Side-chain swaps in a minibinder against a copper(I)-binding protein

The target is a copper(I)-binding protein from Xanthomonadaceae.

Target sequence: MKLPLASLLALLLAACQPTPQGAAGDGGHASGISVASPWLRETPPGAPVVGGFLTLQNPSSGDDRLLAVESALAQRIEIHAMRDEGGVARMRELADGLPLPGGATVELQPGGHHLMFIQPQRPLQAGEHVEATLVFERAGRVPVTFEVRPLSASGASPHH

Starting binder sequence: DDDLDDIKVELRYDKEGRPSEIEITYKGIRILLPLWYDEKRDVYMVPSGNMLTEKQLKGFLKYIKEYLKEYLKENQ

Here is the predicted structure of the unmutated complex.
């Protein structure tokens, strides 16, 4: 085996996270914020939360901030960050929203910044689309559609 | 029946008794994967992005083991 098994196993679990290309990430609109690859992880029945992920780009010179996310799927959607506490990352809600400095790209991904859809109104199956609105301080309301990705470690996007 | 059944996937716990890492061992190699805990909702995020209760997390270990068996079979 040319690669150490430990490194390969770590990559296998990370590879469960699909990395859709920006060509499919056209959920942003005329408000100046670019949204790429919005997705949710499929949940088993009874899951109390659903993780949400996407990439935000602020191409303008002015700072913006993601203040809220709204969706019929959940009455409460929280924006979370990881805080590094002596080498241990902990999840914390960003009650004041997520800063988007001018020119920055901010990724929301597992192990980093992310959304939490609290007590979703229904379970999610892979291949579903979930409508939402991102609410920015300056860009205003931006409609997006999240793609539900499978629980499987493969992270395959196509429906089976 | 084959070497792939030697894969062990287990939880490690912190001193407070909460799951803190997934431990994968195979042929003397050990990998530790982080779990990220949300105390308010009593859920864990795994590196794949799934948000799981502790009960669901224990079921997820079996899924990881089966996934690794298939991957190693295809790549050996």
């Amino acid at each position: 085996m040319k690669l150490p098994l430990a490194s390969l196993l770590a990559l296998l679990l990370a590879a469960c996270q699909p990395t859709p290309q920006g060509a499919a990430g056209d959920g942003g609109h005329a408000s100046g914020i670019s949204v790429a690859s919005p997705w949710l992880r499929e949940t088993p029945p009874g899951a109390p939360v659903v993780g949400g992920f996407l990439t935000l780009q602020n191409p303008s010179s002015g700072d913006d901030r993601l203040l809220a996310v709204e969706s019929a799927l959940a009455q409460r959607i929280e924006i979370h960050a990881m805080r590094d506490e002596g080498g241990v990352a902990r999840m914390r809600e960003l009650a004041d929203g997520l800063p988007l400095p001018g020119g920055a790209t901010v990724e929301l991904q597992p192990g980093g910044h992310h959304l939490m859809f609290i007590q979703p109104q229904r379970p999610l199956q892979a291949g579903e689309h979930v409508e939402a609105t991102l609410v920015f301080e300056r860009a205003g309301r931006v409609p997006v559609t999240f793609e539900v990705r499978p629980l499987s470690a493969s992270g395959a996007s196509p429906h089976h | 029946d084959d070497d792939l059944d030697d894969i062990k996937v287990e939880l490690r716990y912190d001193k407070e008794g909460r799951p803190s890492e997934i431990e994968i061992t195979y042929k003397g190699i050990r990998i530790l994967l982080p779990l990220w805990y949300d105390e308010k909702r009593d859920v864990y995020m795994v590196p794949s992005g799934n948000m799981l209760t502790e009960k669901q997390l224990k079921g997820f270990l079996k899924y990881i083991k089966e996934y690794l068996k298939e991957y190693l079979k295809e790549n050996q």

Every structure and outcome here is a computer prediction, and none is a laboratory measurement.

Step 1. Does binding rise after the swaps L33I, W36T, M51S and L72F?

Prediction: No, it falls sharply. In the starting binder, strand residue Trp36 rests against the target's Met82, Ala89 and Gly111, and loop residue Met51 against its Val49, Gly51 and Met116. Binder Leu33 and Leu72 have no steady partners. The variant cannot be placed reliably on the target. Shrinking two large nonpolar side chains plausibly costs packing, though no single swap can be blamed. The starting design remains the incumbent, the best so far.

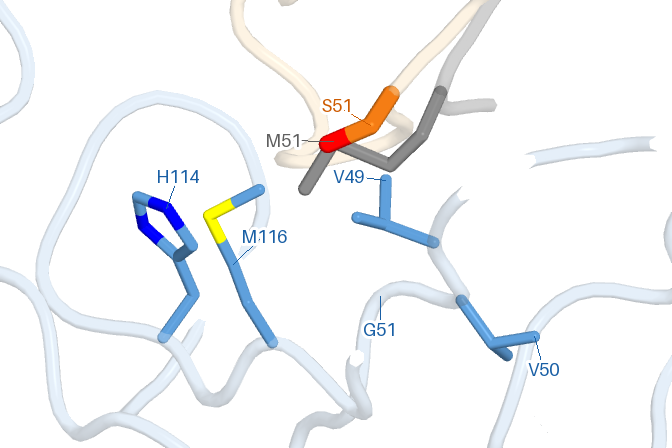
M51S, overlaid on the earlier pose near target Val49, Gly51 and Met116, with the old side chain gray, the new one orange and target residues blue. Dashes in these pictures mark polar contacts in a single prediction; some don't hold up in repeat predictions, and the text doesn't count them.

Step 2. Is F60Y an upgrade?

Prediction: No, more of a sidegrade. This position on the binder's helix makes no lasting target contact as either phenylalanine or tyrosine, so the added hydroxyl seems to have nothing to engage. A few contacts shift elsewhere, and the incumbent stays.

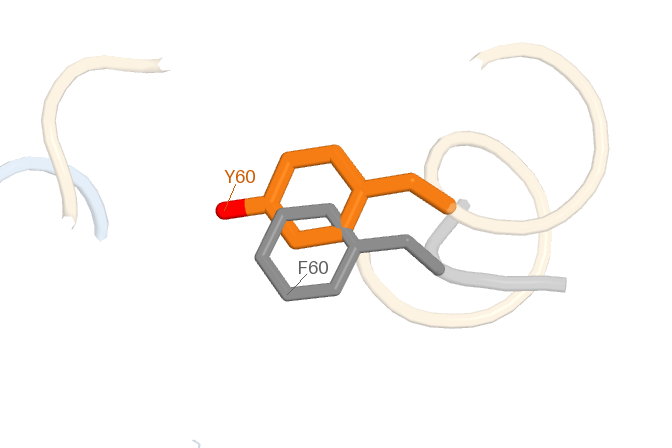
F60Y, with no target residue close enough to draw.

Step 3. Would ordering Q56L give me a better binder than I have now?

Prediction: No, a much worse binder. Gln56, on the binder's helix, only grazes the target loop from Pro44 to Ala47. With leucine there, no dependable binding pose emerges. Such light contact does not explain so large a drop, and the swap is set aside.

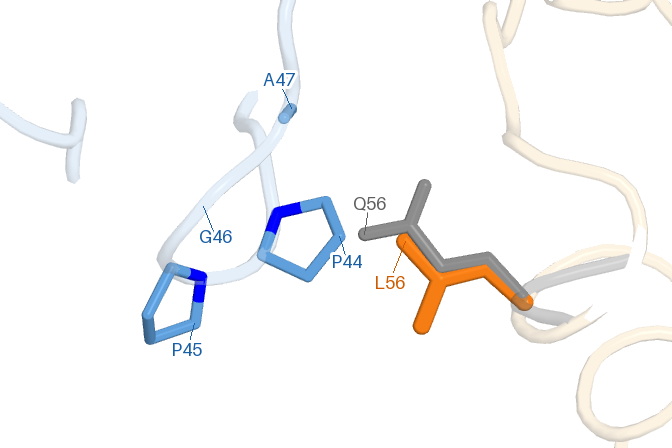
Q56L, overlaid on the earlier pose beside target Pro44, Pro45, Gly46 and Ala47.

Step 4. After N50K and I64V, does the binder hold the target more or less avidly?

Prediction: Less avidly, it seems. The binder's loop residue Asn50 lies against target Arg41, while its helix residue Ile64 has no regular target contact. The variant's pose is uncertain. Lysine may be repelled by the arginine's positive charge, but the smaller valine could also disturb the binder's own packing. Neither swap is kept.

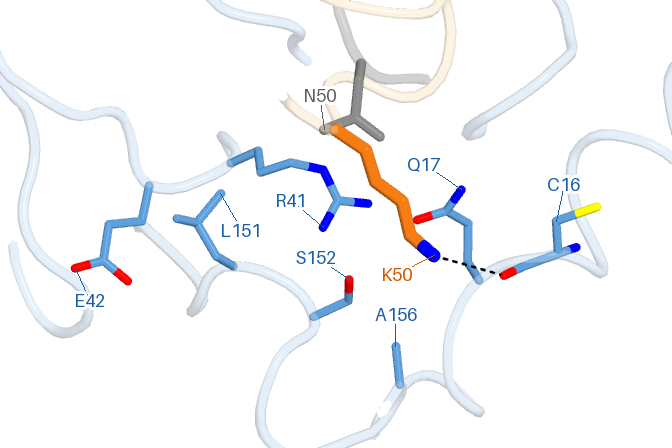
N50K near target Arg41, Glu42 and Leu151.

Step 5. Is D38L likely to hurt the interaction with the target?

Prediction: Yes, it likely hurts it. Asp38, on a binder strand, sits against target Met91 and Met116. Leucine might look a natural match for methionines, yet the variant finds no convincing pose. Target His80 is also close, so the site may need a polar group that leucine cannot supply. Asp38 stays.

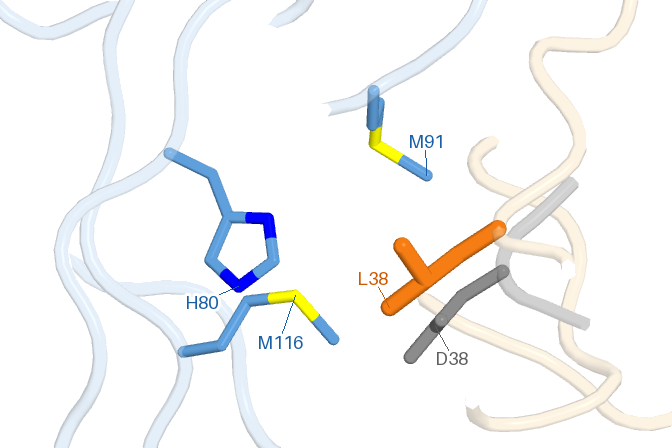
D38L near target His80, Met91 and Met116.

Step 6. Is G49F bad news for binding?

Prediction: Yes, very bad news. Gly49, in a binder loop, brushes the target's Arg41, Phe53 and Pro110. With phenylalanine, the complex can no longer be modelled with confidence. The ring may not fit, or the loop may need a backbone shape that only glycine adopts easily. The incumbent holds.

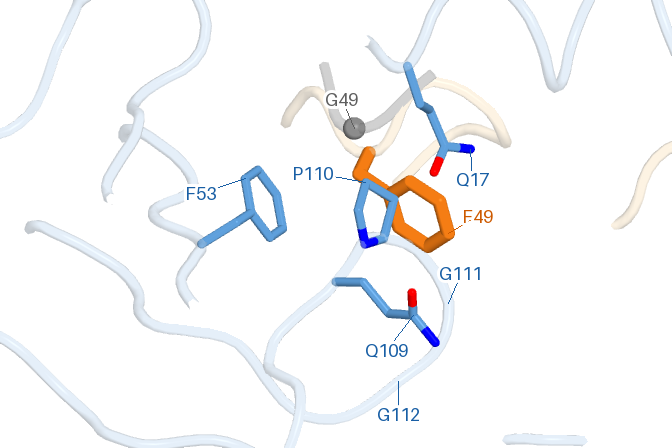
G49F, overlaid on the earlier pose near target Phe53, Pro110 and Gly111.

Step 7. Does binding rise after N50M?

Prediction: Yes, it rises. Asparagine at this binder loop position packs only against target Arg41. Methionine keeps that contact and also reaches the target's Pro44 and Leu151. A long, flexible, uncharged side chain probably suits these nonpolar neighbors without repelling the arginine. Although some packing is lost elsewhere, this design becomes the incumbent.

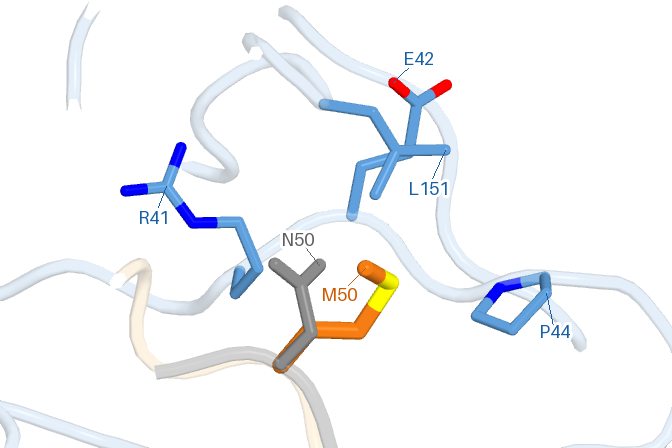
N50M among target Arg41, Glu42, Pro44 and Leu151.

Step 8. Is the pair I29T and M51T an upgrade?

Prediction: No, a steep downgrade. The binder's strand residue Ile29 has no stable target contact in the incumbent, whereas its Met51 nestles among target Val49, Gly51, Met91 and Met116. No trustworthy pose results. As in step 1, a short polar side chain at position 51 probably leaves this patch unfilled, though I29T may contribute. Both swaps are dropped.

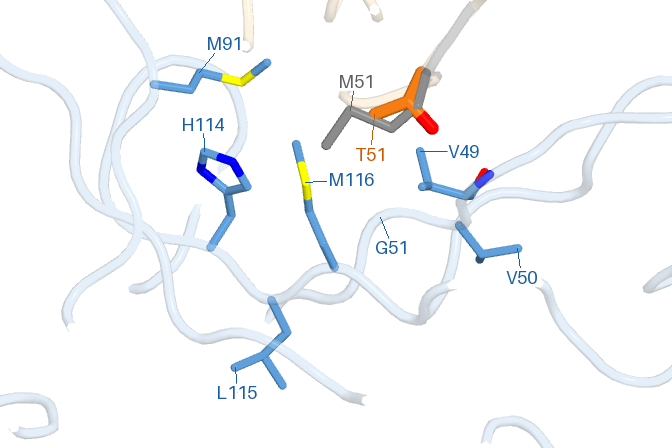
M51T, overlaid on the earlier pose near target Val49, Gly51, Met91 and Met116.

Step 9. Would ordering R41Y with F60Y give me a better binder than I have now?

Prediction: Yes, a better binder. The binder's loop residue Arg41 touches target Ile118 and forms a salt bridge with Glu78, but sits near the target's positive Arg76. Tyrosine removes that like-charge pairing, hydrogen bonds to Glu78 and packs against Val49, Met116 and Ile118. Binder Asp38 also gains a hydrogen bond to target His80. Binder Tyr60 only skims target Ala153, and F60Y alone changed little in step 2, so R41Y is the likelier cause. Both swaps enter the incumbent.

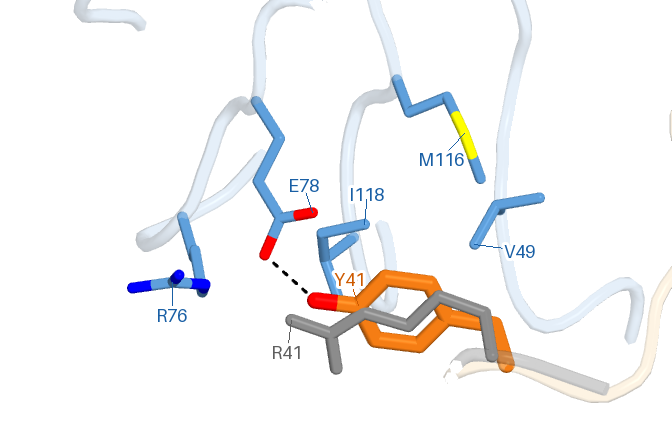
R41Y among target Val49, Arg76, Glu78, Met116 and Ile118.

Step 10. After M45T and L52V, does the binder hold the target more or less avidly?

Prediction: Far less avidly, it seems. Met45, on a binder strand, fits among target Phe53, Met91, Pro110 and His114, whereas threonine just reaches Met91. In the binder's loop, Leu52 leans on target Pro44, and valine loses that contact. Both replacements appear too short for their sites, though their shares of the loss cannot be separated. Neither is kept.

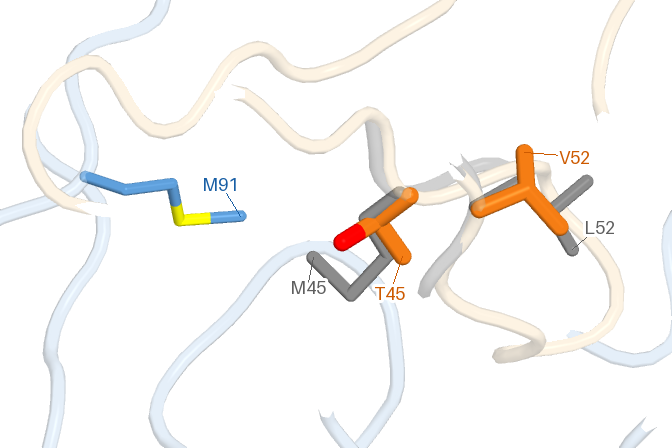
M45T and L52V with target Met91, the old binder overlaid on the new pose.

Step 11. Is L52F likely to hurt the interaction?

Prediction: Yes, it probably does. Like valine, phenylalanine at this binder loop position fails to keep leucine's contact with target Pro44. A salt bridge from binder Asp14 to target Arg90 also disappears, as does packing between binder Tyr41 and target Met116. Since both a smaller and a larger side chain lose Pro44, shape seems to matter more than greasiness alone. Leu52 stays.

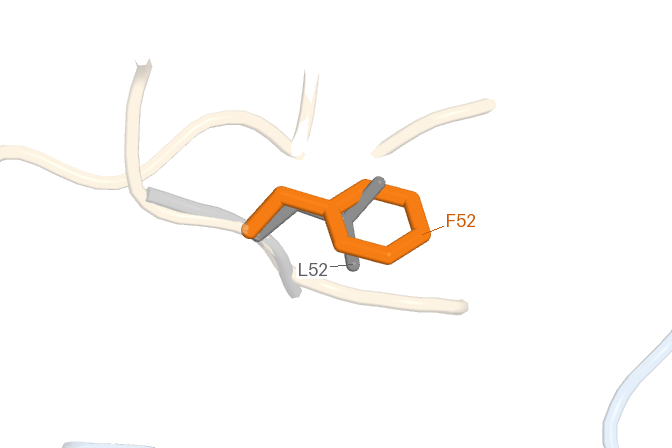
L52F, the old binder overlaid on the new pose, with no target residue close enough to draw.

Step 12. Are K40R and N75L bad news for binding?

Prediction: No, neither good nor bad. Lysine and arginine at binder loop position 40 both form salt bridges with target Glu78 and Glu93, and both lie near its Arg76. Position 75, at the end of the binder's helix, has no steady target partner either way. Preserving the charge apparently preserves the interaction, and the incumbent is unchanged.

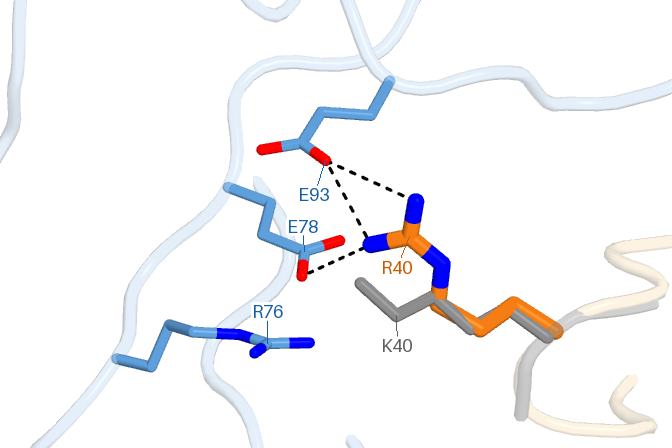
K40R near target Arg76, Glu78 and Glu93.

Step 13. Does binding rise after V46P, M50N, Q56L and L72R?

Prediction: Yes, it rises. On the binder's helix, Leu56 packs against target Pro44 and Ala47, which glutamine only grazed, while Arg72, like the leucine before it, has no steady contact. In the binder's loops, the new Pro46 edges up to target Pro110, and returning to Asn50 keeps target Arg41 but gives up Leu151. Binder Ile24, Tyr26 and Ile31 gain contacts with Ala156 or Pro158 in the target's tail, while salt bridges to its Arg90 are lost.

No swap can claim the gain alone. Q56L fared badly in step 3 and Met50 helped in step 7, so their effects seem to depend on the surrounding sequence. All four swaps pass into the incumbent.

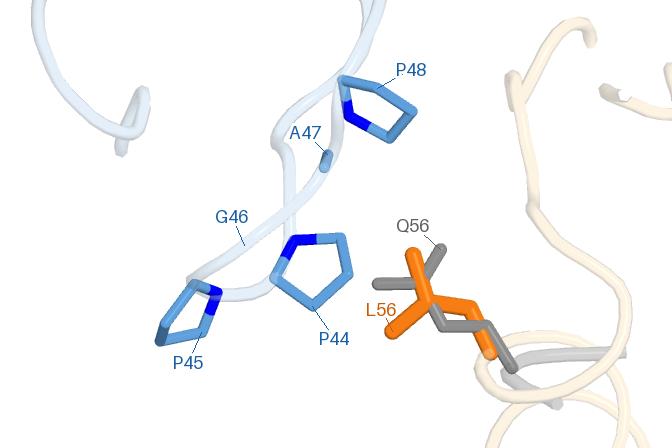
Q56L beside the target loop from Pro44 to Pro48.

Step 14. Is the set E39G, K40H, M45V and S48G an upgrade?

Prediction: No, a severe downgrade. In the incumbent's loops, Glu39 is in faint contact with target Arg90, Lys40 pairs with target Glu78, and Ser48 meets target Ser152 and makes a hydrogen bond, involving backbone, with target Arg41. Binder Met45 still fills the site by target Phe53. The variant has no credible pose. Lost charge, a shorter side chain at 45 and two flexible glycines could each contribute. The set is discarded.

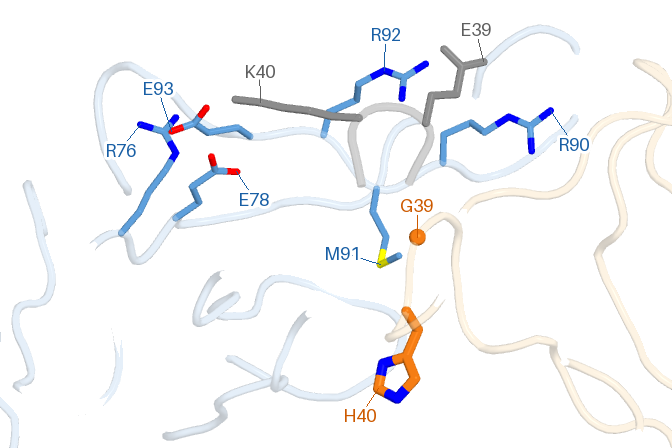
K40H and E39G, overlaid on the earlier pose near target Arg76, Glu78, Arg90 and Glu93.

Step 15. Would ordering W36Y with S48L give me a better binder than I have now?

Prediction: No, a far worse binder. Tyrosine at binder position 36 keeps tryptophan's contacts with target Met82 and Gly111 but trades Pro110 for Ala89 and Met91. Binder Leu48 retains the hydrogen bond to target Arg41 and loses Ser152. The whole binder shifts, and its Ile24, Tyr26 and Ile31 let go of the target's tail. That shift may explain the drop, and either swap could cause it. The incumbent stands.

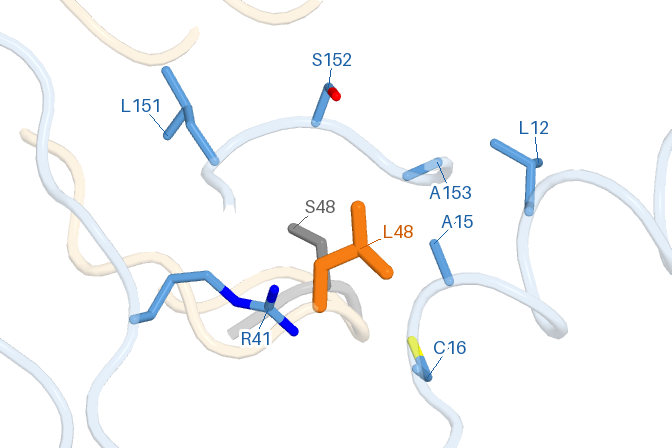
S48L near target Arg41, Leu151 and Ser152, the old binder overlaid on the new pose.

Step 16. After D38P and Y41W, does the binder hold the target more or less avidly?

Prediction: Much less avidly, it seems. Binder Asp38 hydrogen bonds to target His80, and binder Tyr41 to target Arg76 and Glu78. The variant cannot be positioned with any certainty. Proline, like leucine in step 5, lacks aspartate's polar group and may also distort the strand. Tryptophan is bulkier than tyrosine and has no hydroxyl. Either could be responsible, and neither is kept.

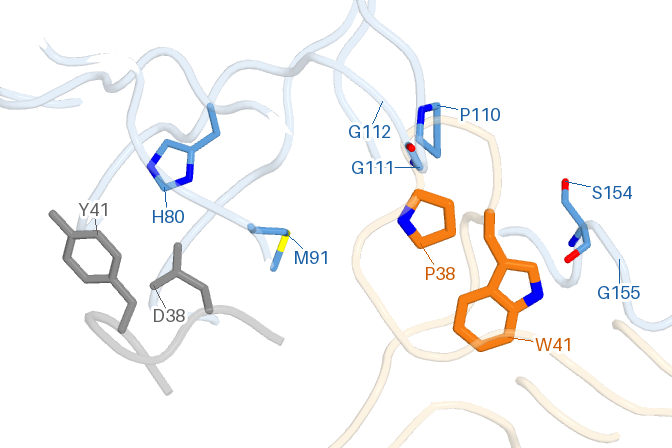
Y41W and D38P, overlaid on the earlier pose near target His80, Met91 and Pro110.

Step 17. Are L33F, E39R, S48T and M51R likely to hurt the interaction?

Prediction: Yes, they likely hurt it badly. The binder's strand residue Leu33 now lies against target Gly155 and Ala156, and its Ser48 against target Arg41 and Ser152, so added bulk may crowd both. E39R puts a positive charge near target Arg90. M51R brings another into the nonpolar patch of target Val49, Val50, Gly51 and Met116. No reliable pose is found, the causes cannot be separated, and the swaps are dropped.

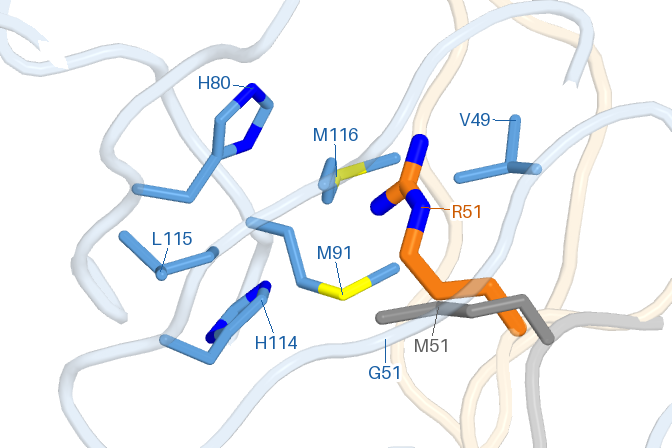
M51R, overlaid on the earlier pose near target Val49, Gly51 and Met116.

The best design overall is the incumbent from step 13, predicted to bind far better than the start and with a confidently modelled interface. It carries R41Y, V46P, Q56L, F60Y and L72R, with position 50 back to asparagine.

Final binder sequence: DDDLDDIKVELRYDKEGRPSEIEITYKGIRILLPLWYDEKYDVYMPPSGNMLTEKLLKGYLKYIKEYLKEYRKENQ

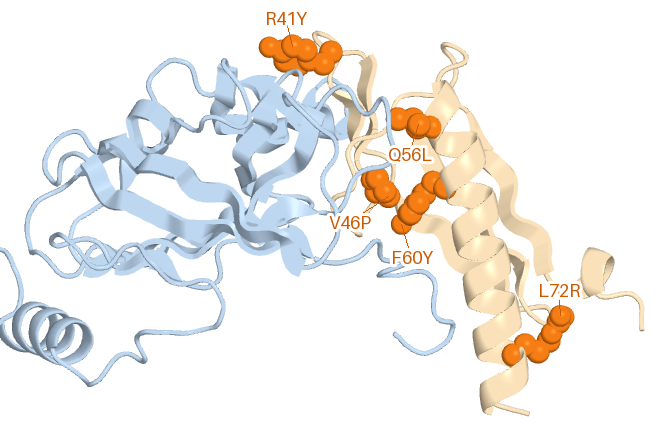
The final complex, with the target pale blue, the binder pale orange and side chains that differ from the start as orange spheres.

The predictions favor large nonpolar side chains at the center of the binder's interface: Met45 by target Phe53 and His114, Met51 by target Val49 and Met116, and Trp36 by target Met82. Every variant altering these fares much worse, though always with other swaps present. Beside them, the predictions favor Asp38 facing target His80, lysine or arginine at binder position 40 facing target Glu78, and Tyr41, whose ring and hydroxyl suit the mixed surface of target Ile118, Arg76 and Glu78.

At the edges, they favor keeping the binder's Ser48 and Gly49 small, its Leu52 unchanged and position 50 uncharged. Binder Leu56 suits the target's Pro44 loop only in combination with other swaps. In the best design, binder Ile24, Tyr26, Ile31 and Leu33 and the helix tyrosines also hold the target's tail from Leu151 to Pro158. The changes to avoid, on these predictions, are shortening or charging the central methionines, removing the polar group at 38, crowding the loop at 48 and 49, and adding positive charge beside the target's Arg41 or Arg90.